# Swapping residues in a nanobody against a nuclear transport factor 2 family protein

The target is a nuclear transport factor 2 family protein from Pseudonocardiaceae.

Target sequence: MTTTTTPEDVVREVFRRDGAGDLDGAAALFAPSVDFAIPGAPDIPWIPDADSPEGMREFFRRLHDQLSRESFDITHTLTDGDDVVLLGRLHSVVKATGRPIHSRFAMHMTVTDGLITRWHMYEDGWEVARAAGLVTTD

Starting nanobody, numbered sequentially along the chain: QVQLVESGGGLVQAGGSLRLSCVVSGSSGNILRAGWYRQAPGKQRELVAAIISETFLLYVDSVKGRFTISKDNAKKTVYLQMNSLKPEDTADYFCNLLVYADGLENVWGQGTQVTVSS

Predicted complex (target, then binder):
Amino acid sequence: MTTTTTPEDVVREVFRRDGAGDLDGAAALFAPSVDFAIPGAPDIPWIPDADSPEGMREFFRRLHDQLSRESFDITHTLTDGDDVVLLGRLHSVVKATGRPIHSRFAMHMTVTDGLITRWHMYEDGWEVARAAGLVTTD
Amino acid sequence: QVQLVESGGGLVQAGGSLRLSCVVSGSSGNILRAGWYRQAPGKQRELVAAIISETFLLYVDSVKGRFTISKDNAKKTVYLQMNSLKPEDTADYFCNLLVYADGLENVWGQGTQVTVSS
């Protein structure tokens, strides 16, 4: 049984719970106030405005409902105090459009007093908007 | 609708022990996280301990080894056993639940004062 005590351990536990479909359990690892950001095109359907555990649960729910995750490859994990940075590559398919998303990403999480207070995802916004059907590729 | 009532605070000598209780009443729905926070005068409220699951507990570093969080589902009560108390532990202690009912919400108790004299 795992007792989570480091920022990296908390972040890993979110991914483990989300990957197992335990959205309530994943949301429980977030602080009451959360700095959530995924910069890019506006109105991406799976990216809600979120600032709370409820918002994060809704975000994970939308990801499961609207995207088919083909791969999520974390190539580097960097830590500094309360901050965790993940670098990697992802491949997802947007269920509504059938279009793939291939993107490198960087994620920045901050864990304060054992709970996540920041969840930032930096990805290829053009790729995301194209796959979501918000731009034409001709 | 969930309501929380804390008890068990009071004045205690340094090195002593107290057990805080948080009784959960009303329709709680699904309780996703239970915890204790504290707030000293002039300070921000800080996490002390939390239960995410039976095997996933959080403690702030300053209380590890001295405080134990637990729950009794039959009594709908969350406990904080505080041992080896220090004057620095003096604060108002608040019970907090993260619940899922009609959405997720944080529910707070009114607090119970703990004063640790040197």
């Amino acid at each position: 049984m795992t007792t989570t005590t480091t920022p990296e351990d908390v972040v890993r536990e979110v991914f483990r719970r989300d990957g197992a479909g335990d959205l309530d359990g994943a949301a429980a690892l977030f602080a009451p106030s959360v700095d959530f950001a995924i910069p890019g095109a506006p109105d991406i359907p799976w990216i809600p405005d979120a600032d709370s555990p409820e918002g994060m649960r809704e975000f994970f729910r939308r990801l499961h409902d609207q995207l088919s995750r083909e791969s999520f490859d974390i190539t580097h994990t960097l830590t500094d105090g309360d901050d965790v940075v993940l670098l990697g590559r992802l491949h997802s398919v947007v269920k509504a459009t059938g279009r793939p998303i291939h993107s490198r990403f960087a994620m920045h999480m901050t864990v304060t007093d054992g709970l996540i207070t920041r969840w930032h995802m930096y990805e290829d916004g053009w790729e995301v908007a194209r796959a979501a059907g918000l731009v034409t590729t001709d | 609708q969930v309501q929380l009532v804390e008890s068990g605070g009071g004045l205690v000598q340094a090195g002593g022990s107290l057990r805080l209780s948080c009784v959960v009443s009303g329709s709680s729905g699904n309780i996703l996280r239970a915890g204790w926070y504290r707030q000293a005068p002039g300070k921000q409220r800080e996490l002390v301990a939390a239960i995410i699951s039976e095997t996933f507990l959080l403690y702030v570093d300053s209380v590890k080894g001295r405080f134990t969080i637990s729950k009794d589902n039959a009594k709908k009560t969350v406990y904080l056993q505080m041992n080896s108390l220090k004057p620095e532990d003096t604060a108002d202690y608040f019970c907090n639940l993260l619940v899922y009912a009609d959405g997720l919400e944080n529910v707070w108790g009114q607090g119970t004062q703990v004063t640790v004299s040197s």

Every structure and binding effect here is a computer prediction, not a measurement.

## L58I and Y100N

Problem: The binder's L58 rests on target G114 and L115, and its Y100 on target R57. Would I regret ordering L58I with Y100N?

Solution: No, predicted binding improves. I58 keeps both contacts, while N100 hydrogen-bonds to target D24. That bond may help, though neither swap is tested alone. Both carry forward.

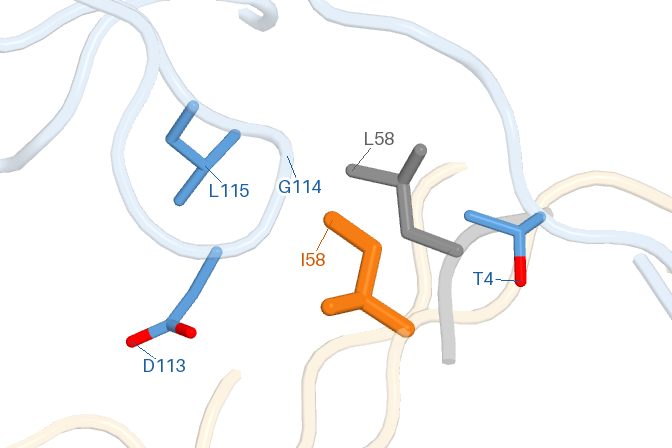
L58I beside target D113, G114 and L115, with the old side chain gray, the new one orange and target residues blue. The close-ups each come from a single predicted structure, whose polar contacts are dashed; the discussion ignores those that don't recur across predictions.

## S28T, S53T and L104Y

Problem: Binder S28 and S53 make no lasting target contact, while L104 in CDR3 lies against target E54 and R57. Do S28T, S53T and L104Y weaken predicted binding?

Solution: No, they strengthen it, and the pose shifts. T28 stays unengaged, but T53 hydrogen-bonds to target R17. Y104 lies across target D24, A27, P53, E54 and R57, hydrogen-bonding to D24 and, through backbone, to E54. A broad ring with a polar tip plausibly suits this mixed surface. All three join the running best.

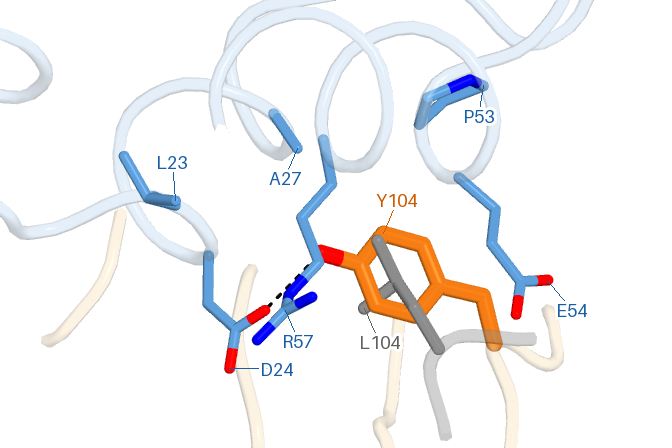
L104Y among target D24, A27, P53, E54 and R57.

## F56G, Y59F and N100W

Problem: Binder F56 covers target T5, E13 and L29, Y59 grazes T5, and N100 now only brushes D24. Would skipping F56G, Y59F and N100W mean missing a better binder?

Solution: No, predicted binding falls sharply, and no reliable pose emerges. Losing the F56 ring is a plausible cause, though tryptophan's bulk could also matter. The running best stands.

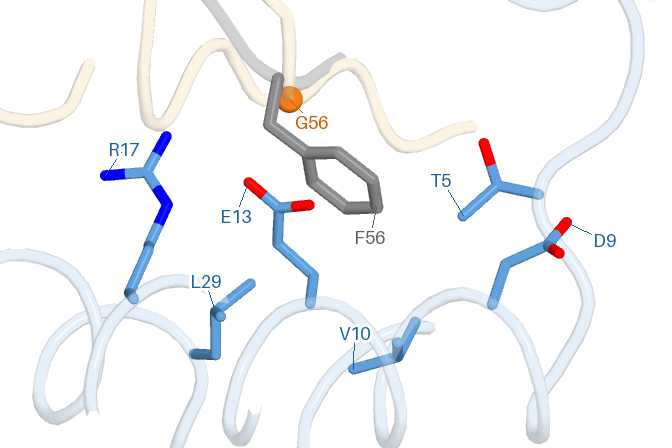
F56G overlaid on the earlier pose, near target T5, E13 and L29.

## G29F, T55D, N100I and N106Y

Problem: Binder G29 and N106 have no steady partners, T55 hydrogen-bonds to target R17, and N100 skims D24. Which way do G29F, T55D, N100I and N106Y push predicted binding?

Solution: Upward. I100 settles against target D24 and Y106 against P32, while F29 and D55 make no stable contact. Binder E54 gains a salt bridge to target R16, although it also nears the like-charged D22. Ring-on-proline packing is often favorable and may contribute. All four swaps stay.

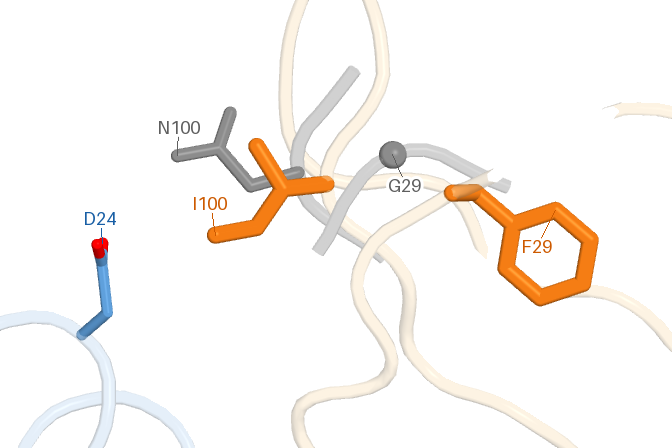
N100I and G29F, shown with target D24.

## L32R and T53E

Problem: Binder L32 in CDR1 leans on target D24, and T53 in CDR2 hydrogen-bonds to R17. Do L32R and T53E make a better or a worse binder?

Solution: A much worse one, by prediction. R32 forms a salt bridge with target D24, but E53 loses the R17 hydrogen bonds and approaches the acidic D22. Binder E54 also loses its bridge to R16. Repulsion and lost bonds may outweigh the new pairings, and neither swap is kept.

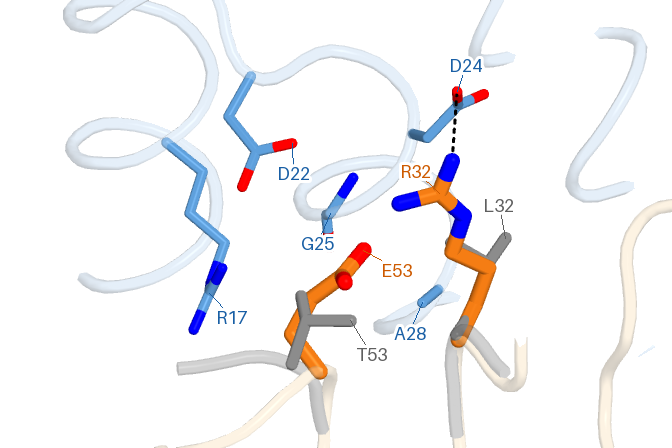
T53E and L32R near target R17, D22 and D24.

## I52L, E54D, Y59F and Y104L

Problem: Binder I52 touches target A28 and L29, binder E54 pairs with R16, Y59 grazes T3 and T5, and Y104 bonds to D24. Would a variant with I52L, E54D, Y59F and Y104L bind more weakly or more strongly than the running best?

Solution: Far more weakly, the prediction says. D54 bridges target R16 and R17 but nears the acidic E13. L104 loses target D24 and A27, L52 loses A28, and T53 lets go of R17. The lost hydrogen bonds may matter most, and the set is discarded.

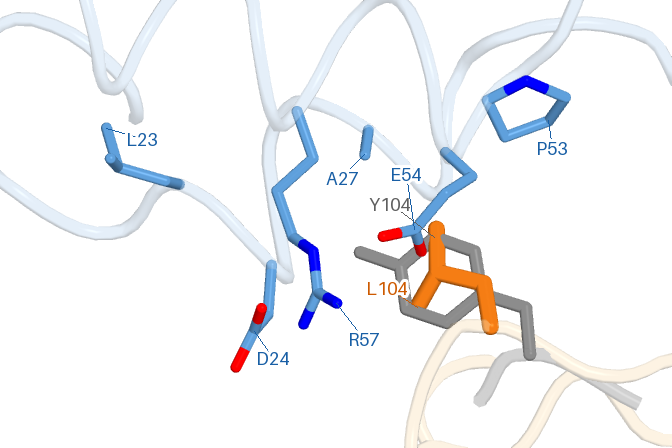
Y104L beside target D24, A27, P53 and R57.

## R33Y, G103L and Y104K

Problem: Binder R33 hydrogen-bonds to the backbone of target A28 and F30, G103 skims target E54, and Y104 spans D24 to R57. Would I regret ordering R33Y, G103L and Y104K?

Solution: Probably. Predicted binding gets much worse, with no dependable pose. Replacing two hydrogen-bonding anchors at once may be too much, so the running best stays.

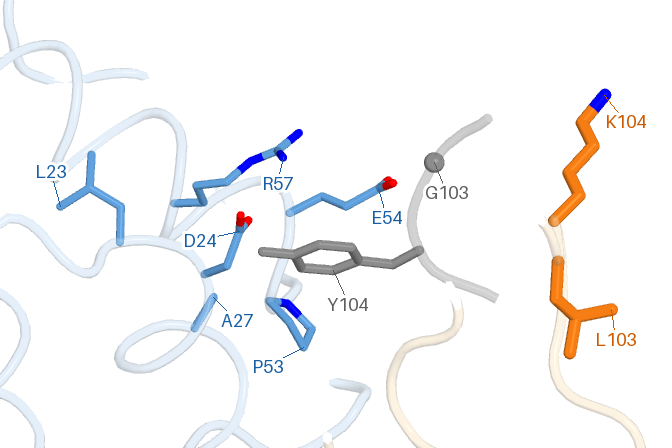
Y104K and G103L overlaid on the earlier pose, near target D24, E54 and R57.

## Y104L and Y106R

Problem: Binder Y104 bonds to target D24, and Y106 rests on P32. Do Y104L and Y106R weaken predicted binding?

Solution: Yes, severely, and the model cannot place the binder with confidence. Leucine lacks the bonding hydroxyl, and arginine is probably a poorer partner for proline. Both tyrosines remain.

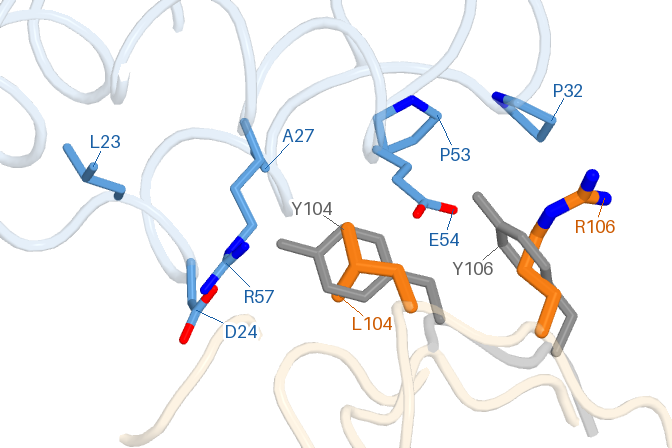
Y104L and Y106R with target D24, P32 and P53.

## I52L

Problem: Binder I52 sits against target A28 and L29. Would dropping the lone swap I52L from the panel mean missing a better binder?

Solution: Yes, keep it, as it is predicted to bind better. L52 touches the same two residues, and binder R33 even loses its bond to target F30, so the contacts don't explain the gain. The earlier four-swap loss likely came from the accompanying changes. This variant becomes the running best.

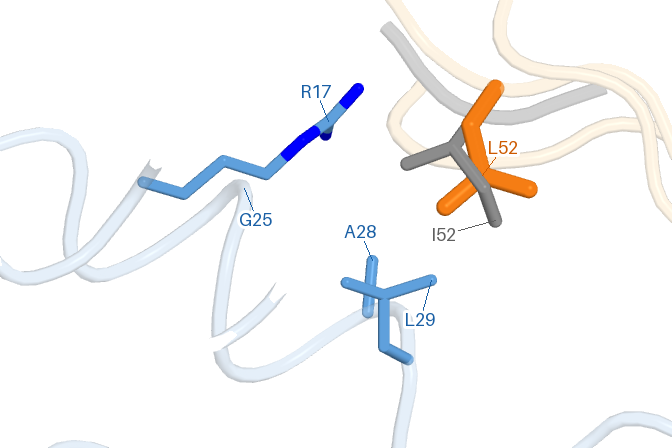
I52L next to target A28 and L29.

## L32D

Problem: Binder L32 now contacts target D24 and A28. In which direction does L32D push predicted binding?

Solution: Steeply downward, leaving no trustworthy pose. Aspartate probably repels target D24 while giving up nonpolar contact with A28. Leucine stays.

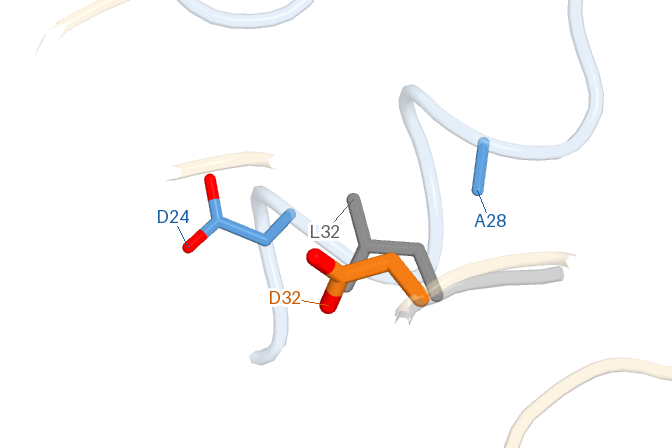
L32D with target D24 and A28.

## L32W, I100L, G103R and Y106F

Problem: Binder L32 and I100 both press on target D24, G103 brushes target E54, and Y106 covers P32. Do L32W, I100L, G103R and Y106F make this binder better or worse?

Solution: Much worse, as modelled. W32 trades target A28 for G25, and L100 only grazes D24. R103 gains no salt bridge, while F106 keeps P32 and adds P53. A poorer fit around D24 is one possible cause. None carries forward.

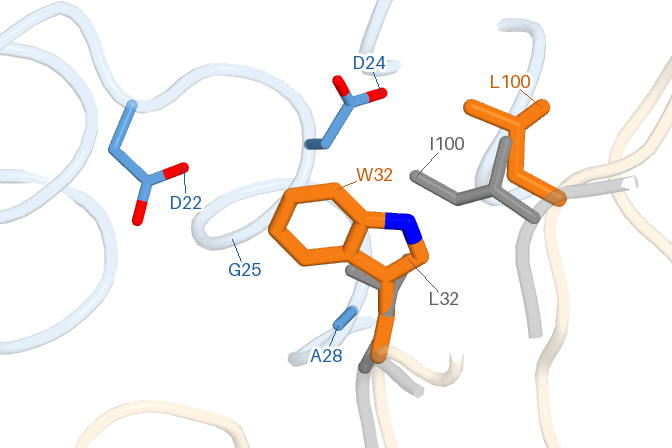
L32W and I100L around target D24, G25 and A28.

## L32G and F56Y

Problem: Binder L32 meets target D24 and A28, and F56 meets T5, E13 and L29. Would the L32G and F56Y variant bind more weakly or more strongly than the running best?

Solution: Much more weakly, most likely, with no convincing predicted pose. Glycine removes leucine's packing surface, which could suffice to explain the loss, so the added hydroxyl at 56 can't be judged. Both swaps are dropped.

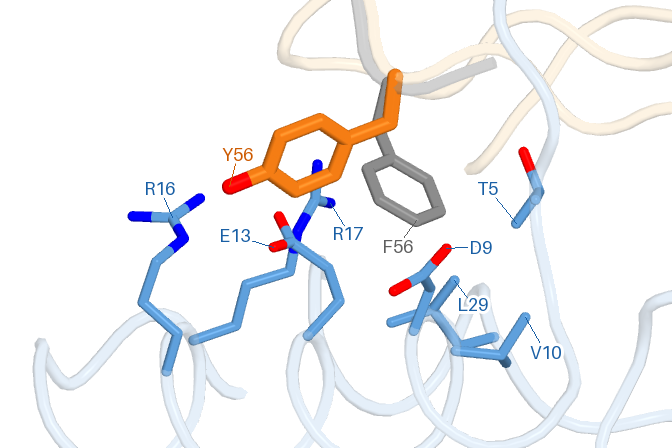
F56Y overlaid on the earlier pose, near target T5, E13 and L29.

## F56T and I58T

Problem: Binder F56 reaches target T5, E13 and L29, while nearby I58 touches G114. Are F56T and I58T swaps I'd regret ordering?

Solution: Probably, since predicted binding drops steeply and the pose becomes uncertain. Two small, polar threonines likely give up too much hydrophobic surface in CDR2. The running best holds.

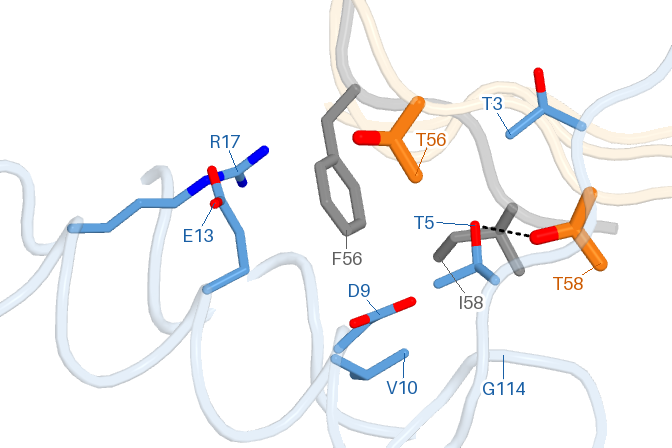
F56T and I58T near target T5, E13 and G114.

## Y104H

Problem: Binder Y104 hydrogen-bonds to target D24 and E54 and also touches A27 and P53. Does Y104H weaken predicted binding?

Solution: Yes, greatly. H104 touches target P53, E54 and R57 but loses A27 and both hydrogen bonds. Histidine, like leucine, seems too short to reach D24, so tyrosine stays.

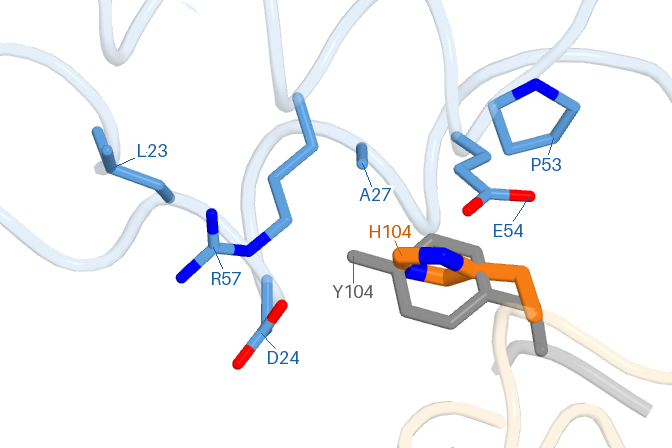
Y104H among target D24, A27, P53, E54 and R57.

## L57N and L98M

Problem: Binder L57 makes a backbone hydrogen bond to target T5, and L98 rests on A28. Would leaving out L57N with L98M mean missing a better binder?

Solution: No, predicted binding is about the same. N57 keeps the bond, which needs no particular side chain. M98 adds target P53 while binder Y106 loses P32, perhaps an even trade. The running best is unchanged.

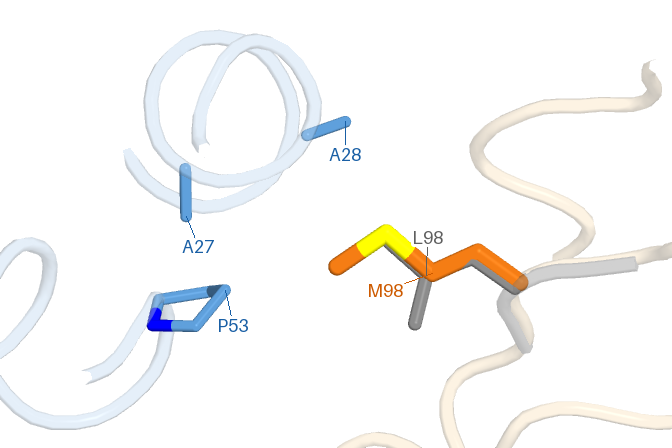
L98M beside target A27, A28 and P53.

## What this target wants

The best design overall carries S28T, G29F, I52L, S53T, T55D, L58I, Y100I, L104Y and N106Y, and is predicted to bind far better than the start.

Final sequence: QVQLVESGGGLVQAGGSLRLSCVVSGSTFNILRAGWYRQAPGKQRELVAAILTEDFLIYVDSVKGRFTISKDNAKKTVYLQMNSLKPEDTADYFCNLLVIADGYEYVWGQGTQVTVSS

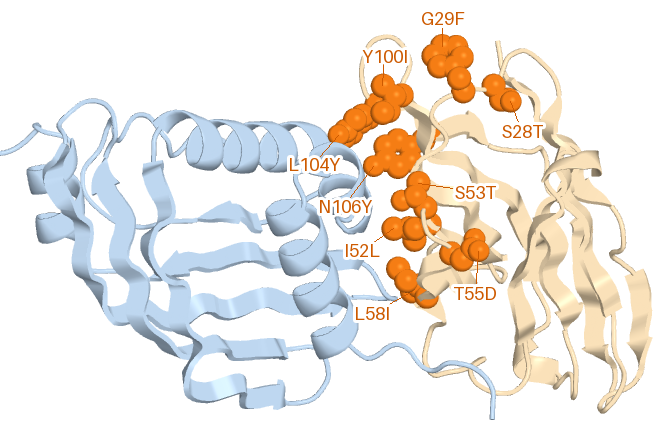
The final complex, with the target pale blue, the binder pale orange and changed side chains as orange spheres.

The clearest preferences, each backed by a single swap, are tyrosine at binder position 104, bonding to target D24, and leucine at 52, against A28 and L29. The predictions also favor keeping leucine at 32, against D24 and A28.

On evidence from combined swaps, they favor hydrophobic side chains at 56, 58 and 100, and an aromatic ring at 106 over target P32. The preferred polar anchors are binder R33 to the A28 backbone, T53 to R17 and E54 to R16.

The predictions argue against acids near target D22 and D24, shrinking the binder's F56 or Y104, and counting on a new salt bridge to repay lost packing or hydrogen bonds.